# Tuning a minibinder against a GNAT acetyltransferase domain

A glycine sits near the start of a helix in this target, an acetyltransferase (GNAT) domain-containing protein from Bacillales. Having no side chain, it leaves the backbone open to a partner, here a 69-residue minibinder with three helices and a C-terminal tail. All structures and binding changes below come from computer prediction, and none has been measured in the lab.

Target sequence: MPLTTVLITNENVDGCVSLYQQVFNCEPWNESWTNETAGERLRDLVYTPKFFGIMFYEGEMLAGFIAGNCKRTYQGLTYYIAECCVNPEIQGKGYGSKMLKFLEKELKGRGVRSIYLLTATEGLAQTFYEKNGYLVNENRMVMNKSL

Starting binder: VPAAGTRYSPAELARLRDVIDRAERRGYSAETIARHRELLAELEAGLLSPEEQDETALAIEDLGFAPDR

Computed backbone of the complex, before any changes:
């Protein structure tokens, strides 16, 4: 069954909040998002300059979403995948790959030259994204300090 | 659907099994793991059409879609 797509806007982003909680508050992430904090997270993304996000539906069920923002660089536009997830009720149908490919096509049509994301070095996501043509950037790292 | 044979070598099937094994160690629920092990069994059985085989393999690889946080 084909997925239908809806662009994420400030008018509809709250429709993603329940799914975000459902996914990330459960295994394997086991995070503690409330409706308020998840809502704040996702609305902040929408208000980020050059935001671009897509909700994917199977019929009336939200199958998943991908949200992020473009950034201007001297080499062209790049896109940061800030949040993405698939509805666990339909997981196992290959929708993650389908959603990613759709996003890539849309971004390319919009003049985006590259995409990046952050993930753990030993996680399944590295394997998944490498299979989809993404490369580890060994010249950059994330540095943290607790405050 | 008539048996189409497998498009996936033993090494590729072992890699998909490793994806599921790693997801289990990562902490995915028993229900999710069981579902994906059934997908692998269907792929290994050789009864799927070529297109169904590719979609099944993608479904297993999709365990990694949401980034580690």
């Amino acid at each position: 069954m084909p997925l239908t797509t809806v662009l994420i806007t400030n008018e509809n982003v709250d429709g993603c909040v329940s799914l975000y909680q459902q996914v990330f508050n459960c295994e394997p992430w086991n995070e503690s998002w409330t409706n308020e904090t998840a809502g704040e997270r996702l609305r902040d993304l929408v208000y980020t300059p050059k935001f671009f996000g897509i909700m994917f539906y199977e019929g009336e069920m939200l199958a998943g979403f991908i949200a992020g923002n473009c950034k201007r660089t001297y080499q062209g536009l790049t896109y940061y995948i800030a949040e993405c997830c698939v509805n666990p009720e339909i997981q196992g149908k290959g929708y993650g790959s389908k959603m990613l490919k759709f996003l890539e096509k849309e971004l390319k049509g919009r003049g985006v030259r590259s995409i990046y994301l952050l993930t753990a070095t030993e996680g399944l996501a590295q394997t998944f994204y490498e299979k989809n043509g993404y490369l580890v950037n060994e010249n950059r790292m994330v540095m943290n300090k607790s405050l | 659907v008539p048996a189409a044979g497998t498009r996936y070598s033993p090494a590729e099937l072992a890699r998909l099994r490793d994806v599921i094994d790693r997801a289990e160690r990562r902490g995915y629920s028993a229900e999710t793991i069981a579902r994906h092990r059934e997908l692998l069994a269907e792929l290994e059985a050789g009864l799927l059409s070529p297109e169904e085989q590719d979609e099944t393999a993608l479904a297993i690889e999709d365990l990694g879609f949401a980034p580690d946080r």

That glycine is the target's Gly96. The binder's Asp62 hydrogen-bonds to its backbone, while Phe65 fills the adjacent pocket. At the binder's tip, Arg69 forms salt bridges with the target's Glu31 and Glu83.

Each variant makes one or more swaps in the binder and is compared with the working design, the best so far.

## D62E and F65M

This pair weakens the modelled interaction. Asp62, in the binder's third helix, hydrogen-bonds to the target's backbone from Tyr95 to Ser97, a natural site for a carboxylate. Phe65, in the tail, nestles among the target's Ile66, Cys84, Val86, Met99 and Phe128. The longer glutamate may overshoot, or methionine may fill the pocket poorly, but the variant has no reliable pose to tell us.

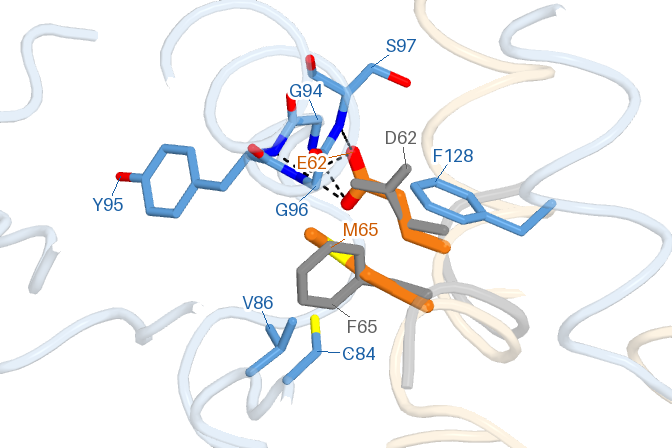
D62E and F65M near the target's Gly96, Ser97 and Phe128, with old side chains gray, new ones orange and target residues blue. Throughout, dashed lines are the polar contacts of just the one model drawn; the discussion ignores those that don't recur across predictions.

## V19Y, E61F and D68Y

With these aromatic swaps, predicted binding stays about level. Tyr19, in the binder's first helix, reaches the target's Leu124 and Thr127, and Phe61, in the third, adds Thr127 to an existing contact with Lys131. In the tail, Tyr68 rests against the target's Pro28 and Ala120 but gives up hydrogen bonds to Thr119 and Leu124. Gains and losses may cancel, and the swaps are dropped.

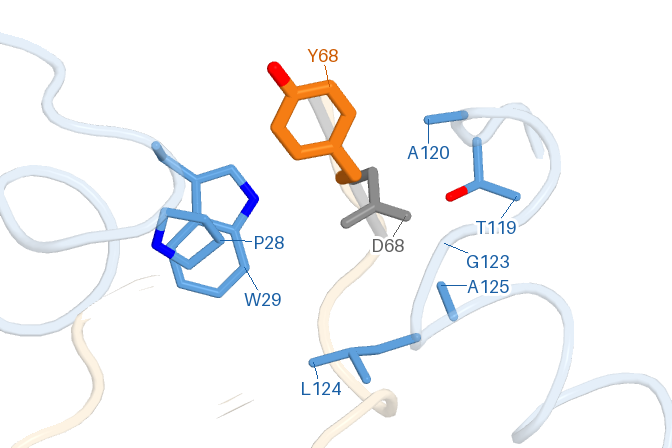
D68Y beside the target's Pro28, Ala120 and Leu124.

## E61K

Reversing this charge makes the modelled interaction weaker. The binder's Glu61 lies against the target's Lys131, so a lysine would put two positive charges together. Repulsion is plausible, although the variant's placement is too uncertain to confirm it.

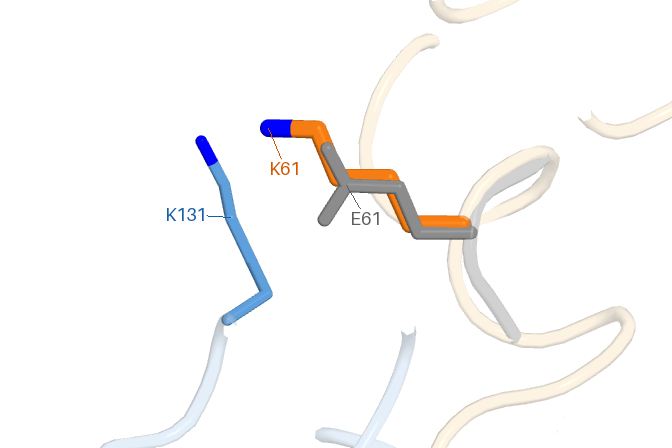
E61K near the target's Lys131, overlaid on the working design's pose.

## Y8F and F65M

Predicted binding falls, and no dependable pose emerges. Tyr8, in the binder's opening loop, has no steady contact with the target. Suspicion therefore rests on trading the pocket-filling Phe65 for a flexible methionine, though that swap is not tested alone.

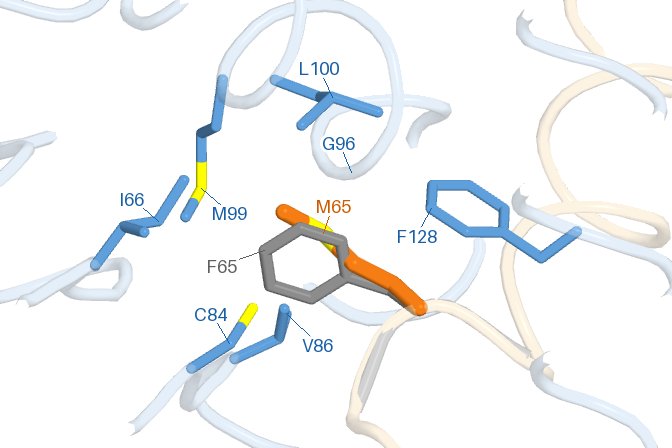
F65M among the target's Ile66, Cys84, Val86 and Phe128.

## R26K, F65Q and A66K

The modelled interaction gets much weaker. Arg26, in the binder's first helix, had hydrogen-bonded to the backbone of the target's Pro28, and Ala66, in the tail, had touched Phe24 and Trp29. Polar groups at binder positions 65 and 66 probably suit their greasy surroundings badly, but the model cannot place this variant with confidence.

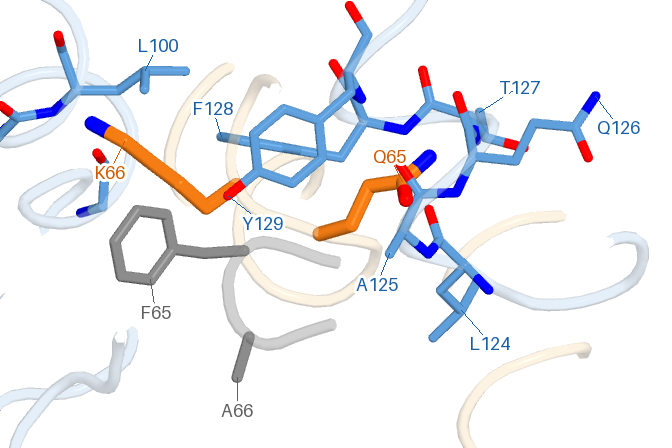
F65Q and A66K near the target's Met99, Phe128 and Tyr129, overlaid on the working design's pose.

## F65V

On its own, this swap weakens the modelled interaction and leaves the pose in doubt. Valine is hydrophobic but short, and probably cannot span the target's pocket from Cys84 to Phe128 as phenylalanine does.

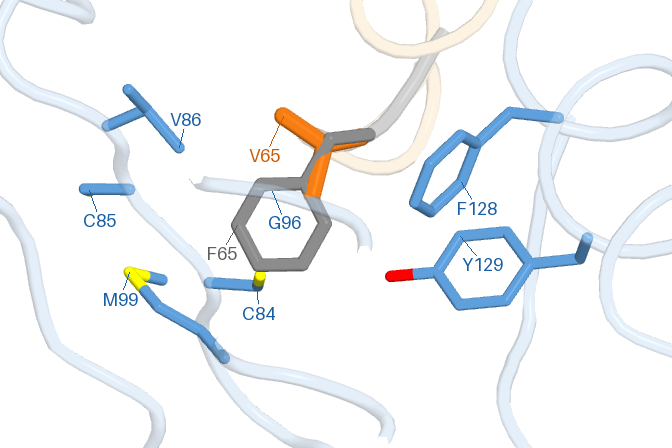
F65V with the target's Cys84, Val86, Met99 and Phe128.

## E61Q, F65T and R69K

Here predicted binding drops sharply, with no trustworthy pose. The binder loses the negative charge beside the target's Lys131 and gets a small polar residue at the pocket. It also loses Arg69, whose guanidinium links the target's Tyr20, Glu31 and Glu83 in a way lysine would struggle to copy. Any of these could contribute.

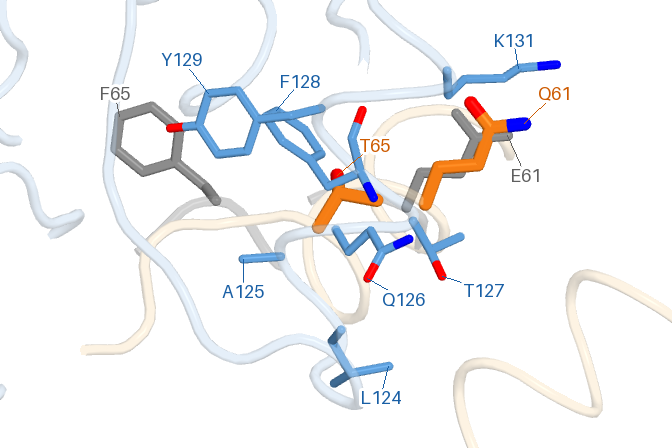
F65T and E61Q near the target's Phe128, Tyr129 and Lys131, overlaid on the working design's pose.

## R26E, S49T and L58D

The modelled interaction is essentially unchanged. Asp58, in the binder's third helix, forms salt bridges with the target's Lys101 and Lys131, where leucine had only grazed Gly94 and Ser97. Glu26 meets the target's Leu124 instead of Pro28, and loop position 49 stays clear of the interface. Hydrogen bonds lost from the binder's Pro67 and Asp68 may offset the new charge pairs. Nothing is carried forward.

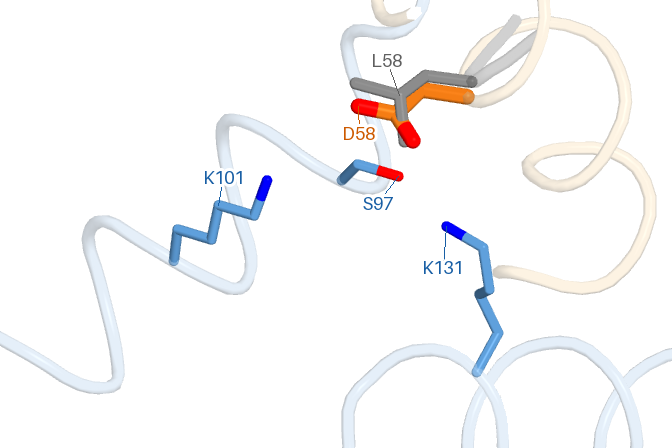
L58D with the target's Ser97, Lys101 and Lys131.

## G27Y

A weaker modelled interaction follows. Gly27, in the loop after the binder's first helix, only brushes the target's Glu27 and Pro28. Tyrosine may crowd that spot or strain a turn that needs glycine's flexibility, but the pose is too uncertain to say.

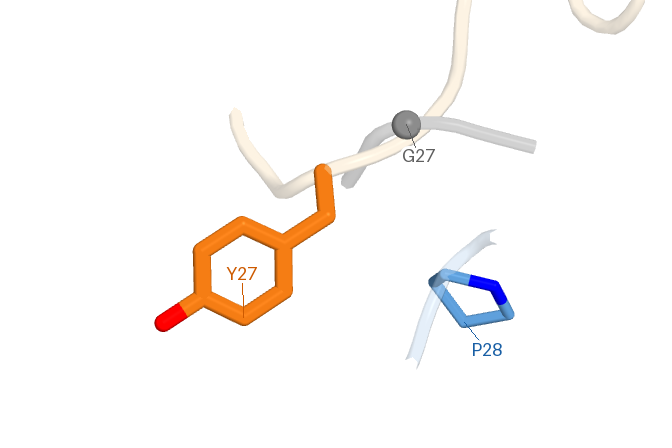
G27Y next to the target's Pro28.

## E61Y

This single swap strengthens the modelled interaction and enters the working design. Where the binder's glutamate touched only the target's Lys131, tyrosine lies against both Lys131 and Thr127. A ring can cover the hydrocarbon part of a lysine, which seems to be worth more here than an opposite charge. Phenylalanine made the same contacts earlier, but its companion swaps obscured its effect.

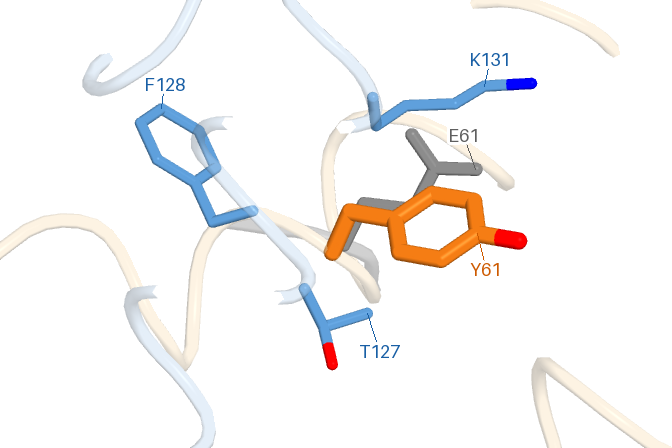
E61Y beside the target's Thr127, Phe128 and Lys131.

## L58Q and L63W

Together these make the modelled interaction far weaker, with no settled pose. Both leucines belong to the binder's third helix and make only glancing contact, Leu58 with the target's Ser97 and Leu63 with Gln91 and Leu124. Tryptophan may be too bulky, or the helix may be disturbed; the old contacts do not explain so large a loss.

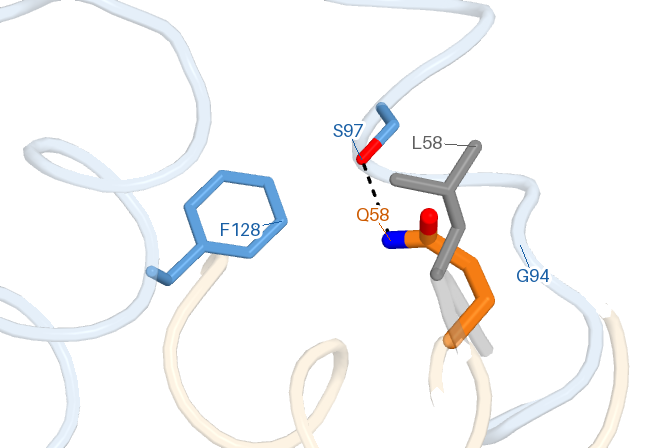
L58Q near the target's Gly94, Ser97 and Phe128.

## A66W

Predicted binding weakens with this larger side chain. The binder's Trp66 keeps alanine's contacts with the target's Phe24 and Trp29 and adds Val23, Cys85, Val86 and Gln91. Those contacts do not account for the result, and they show that touching more of the target need not mean fitting it better.

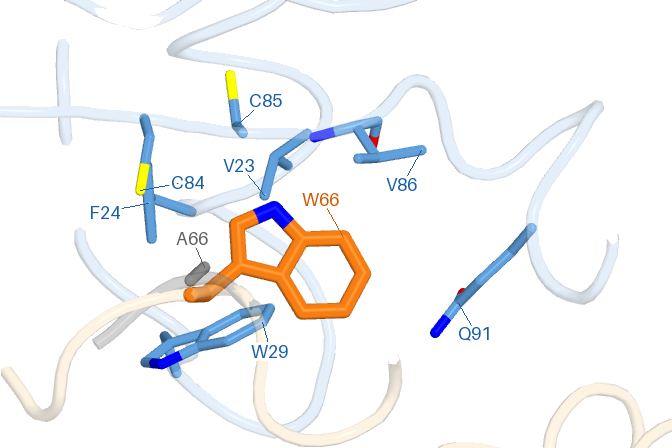
A66W among the target's Phe24, Trp29, Val86 and Gln91.

## G64F, F65W and D68F

The modelled interaction weakens greatly, and the binder finds no convincing position. Gly64, at the end of its third helix, lies just off the target's Leu124, Ala125, Phe128 and Tyr129, probably leaving little room for a ring. Trp65 may overfill the pocket, and Phe68 cannot make aspartate's side-chain hydrogen bond.

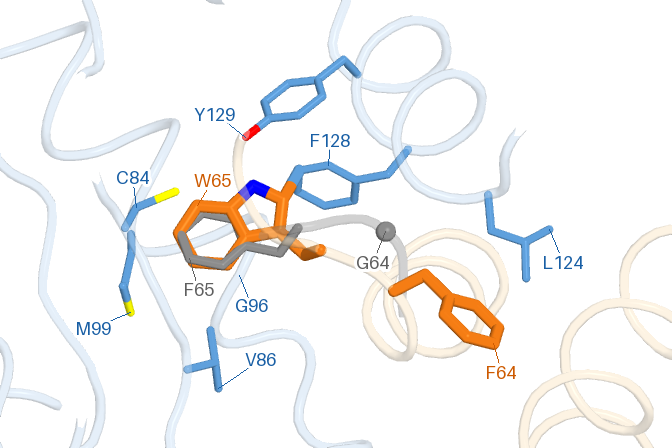
F65W and G64F near the target's Cys84, Leu124, Phe128 and Tyr129.

## G64V and F65L

These smaller swaps also bring a steep fall in predicted binding, again without a reliable pose. Even valine may be too much at binder position 64, and branched leucine may fit the target's pocket poorly. Because Gly64 and Phe65 change together, their effects cannot be separated.

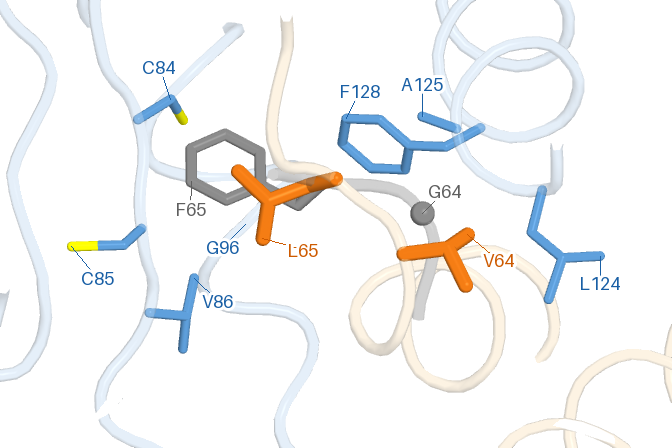
F65L and G64V with the target's Cys84, Val86, Ala125 and Phe128.

## F65M, P67V and D68N

The modelled interaction gets stronger, and all three tail swaps join the working design. Met65 touches less of the pocket than phenylalanine did, but retains the target's Ile66, Cys84, Gly96 and Phe128. Val67 keeps proline's contacts with the target's Cys84 and Leu117 and adds Ile81 and Glu83. Asn68 trades aspartate's hydrogen bonds for new ones to the backbone of the target's Ala82 and Leu118.

Methionine appeared earlier in variants with weaker predicted binding, so context seems to matter. Removing proline may let the tail settle differently, though no single swap can take the credit.

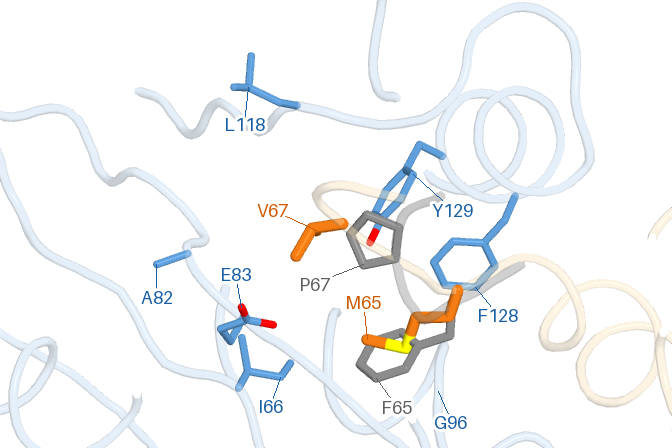
F65M and P67V among the target's Ile66, Ala82, Glu83 and Phe128.

## R22Q and A66W

Predicted binding strengthens again, and both swaps are kept. In the binder's first helix, Gln22 replaces arginine's hydrogen bond to the target's Thr127 with one to the Leu124 backbone. Trp66 preserves the backbone hydrogen bonds that alanine now makes to the target's Thr119 and Tyr129, and sets its ring against Trp29, Leu124 and Ala125.

These are largely different neighbors from those it had in the earlier A66W variant. The remodelled tail may present the ring better, although R22Q could also be responsible.

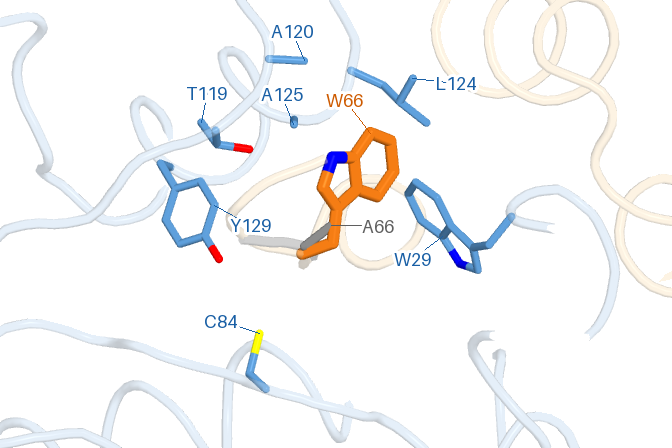
A66W with the target's Trp29, Thr119, Leu124 and Ala125.

## Y8F, R26E and A59S

This set gives a stronger modelled interaction and becomes the working design. Alanine at position 59, in the binder's third helix, simply rested on the target's Gly92 and Lys93. Serine adds a hydroxyl and hydrogen-bonds to the backbone from Gly92 to Gly94. The binder's Glu26 leaves arginine's contact with Trp29 and takes over from Gln22 in bonding to the target's Leu124 backbone. Phe8 makes no steady contact, so the new hydrogen bonds are the likelier explanation.

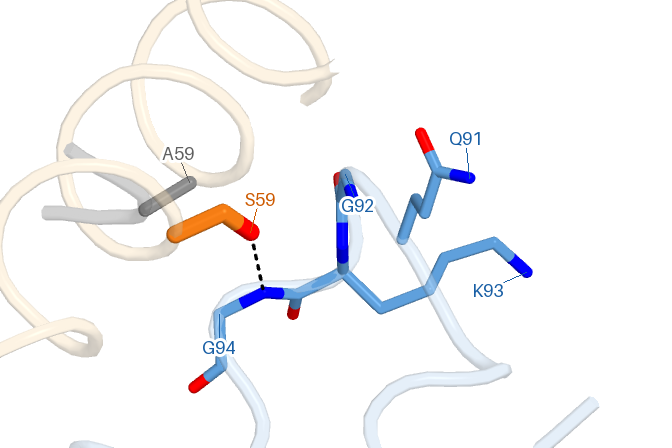
A59S beside the target's Gln91, Gly92, Lys93 and Gly94.

## Y28F

Removing this hydroxyl leaves predicted binding about the same. In the loop after the binder's first helix, either ring touches the target's Pro28, Trp29 and Leu124, suggesting that the hydroxyl adds little. The working design keeps Tyr28.

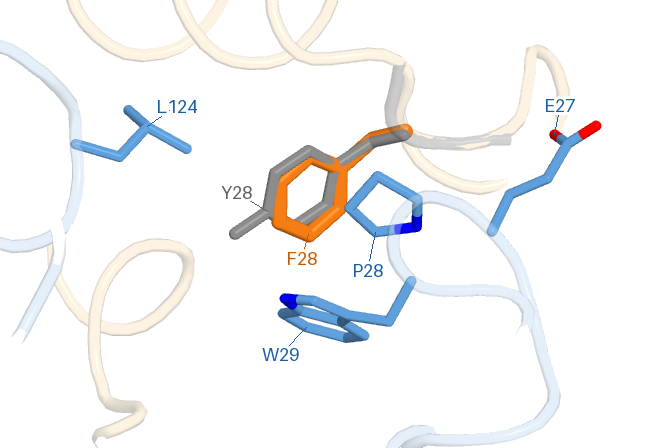
Y28F against the target's Pro28, Trp29 and Leu124.

## The resulting design

The best design overall carries Y8F, R22Q, R26E, A59S, E61Y, F65M, A66W, P67V and D68N. Its modelled interaction is far stronger than the starting binder's, and its interface is predicted with confidence.

Final binder: VPAAGTRFSPAELARLRDVIDQAEREGYSAETIARHRELLAELEAGLLSPEEQDETALSIYDLGMWVNR

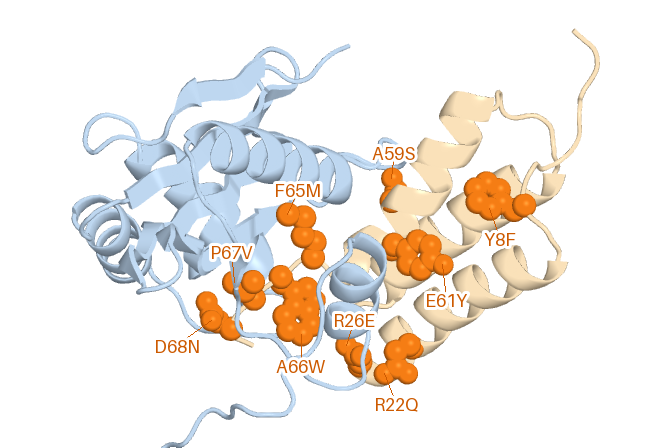
The final complex, with the target pale blue, the binder pale orange and side chains that differ from the start as orange spheres.

## What this target wants from a binder

The predictions favor short polar side chains against the target's exposed backbone from Gly92 to Ser97, supplied by the binder's Ser59 and Asp62. They also favor an aromatic ring at binder position 61, over the target's Thr127 and Lys131. The target's Leu124 offers packing for the binder's first helix and Tyr28, and a backbone hydrogen bond for Glu26.

The tail is best treated as a unit. Position 65 calls for a sizeable hydrophobic side chain: phenylalanine with the original tail, or methionine alongside Val67 and Asn68. In the latter setting, Trp66 fits against the target's Trp29. Arg69 holds the target's Glu31 and Glu83 in both the starting and final models.

The predictions argue against lysine at binder position 61, tyrosine at 27 and valine at 65. With less certainty, since the swaps came in groups, they discourage polar residues at 65 or added bulk at 63 and 64.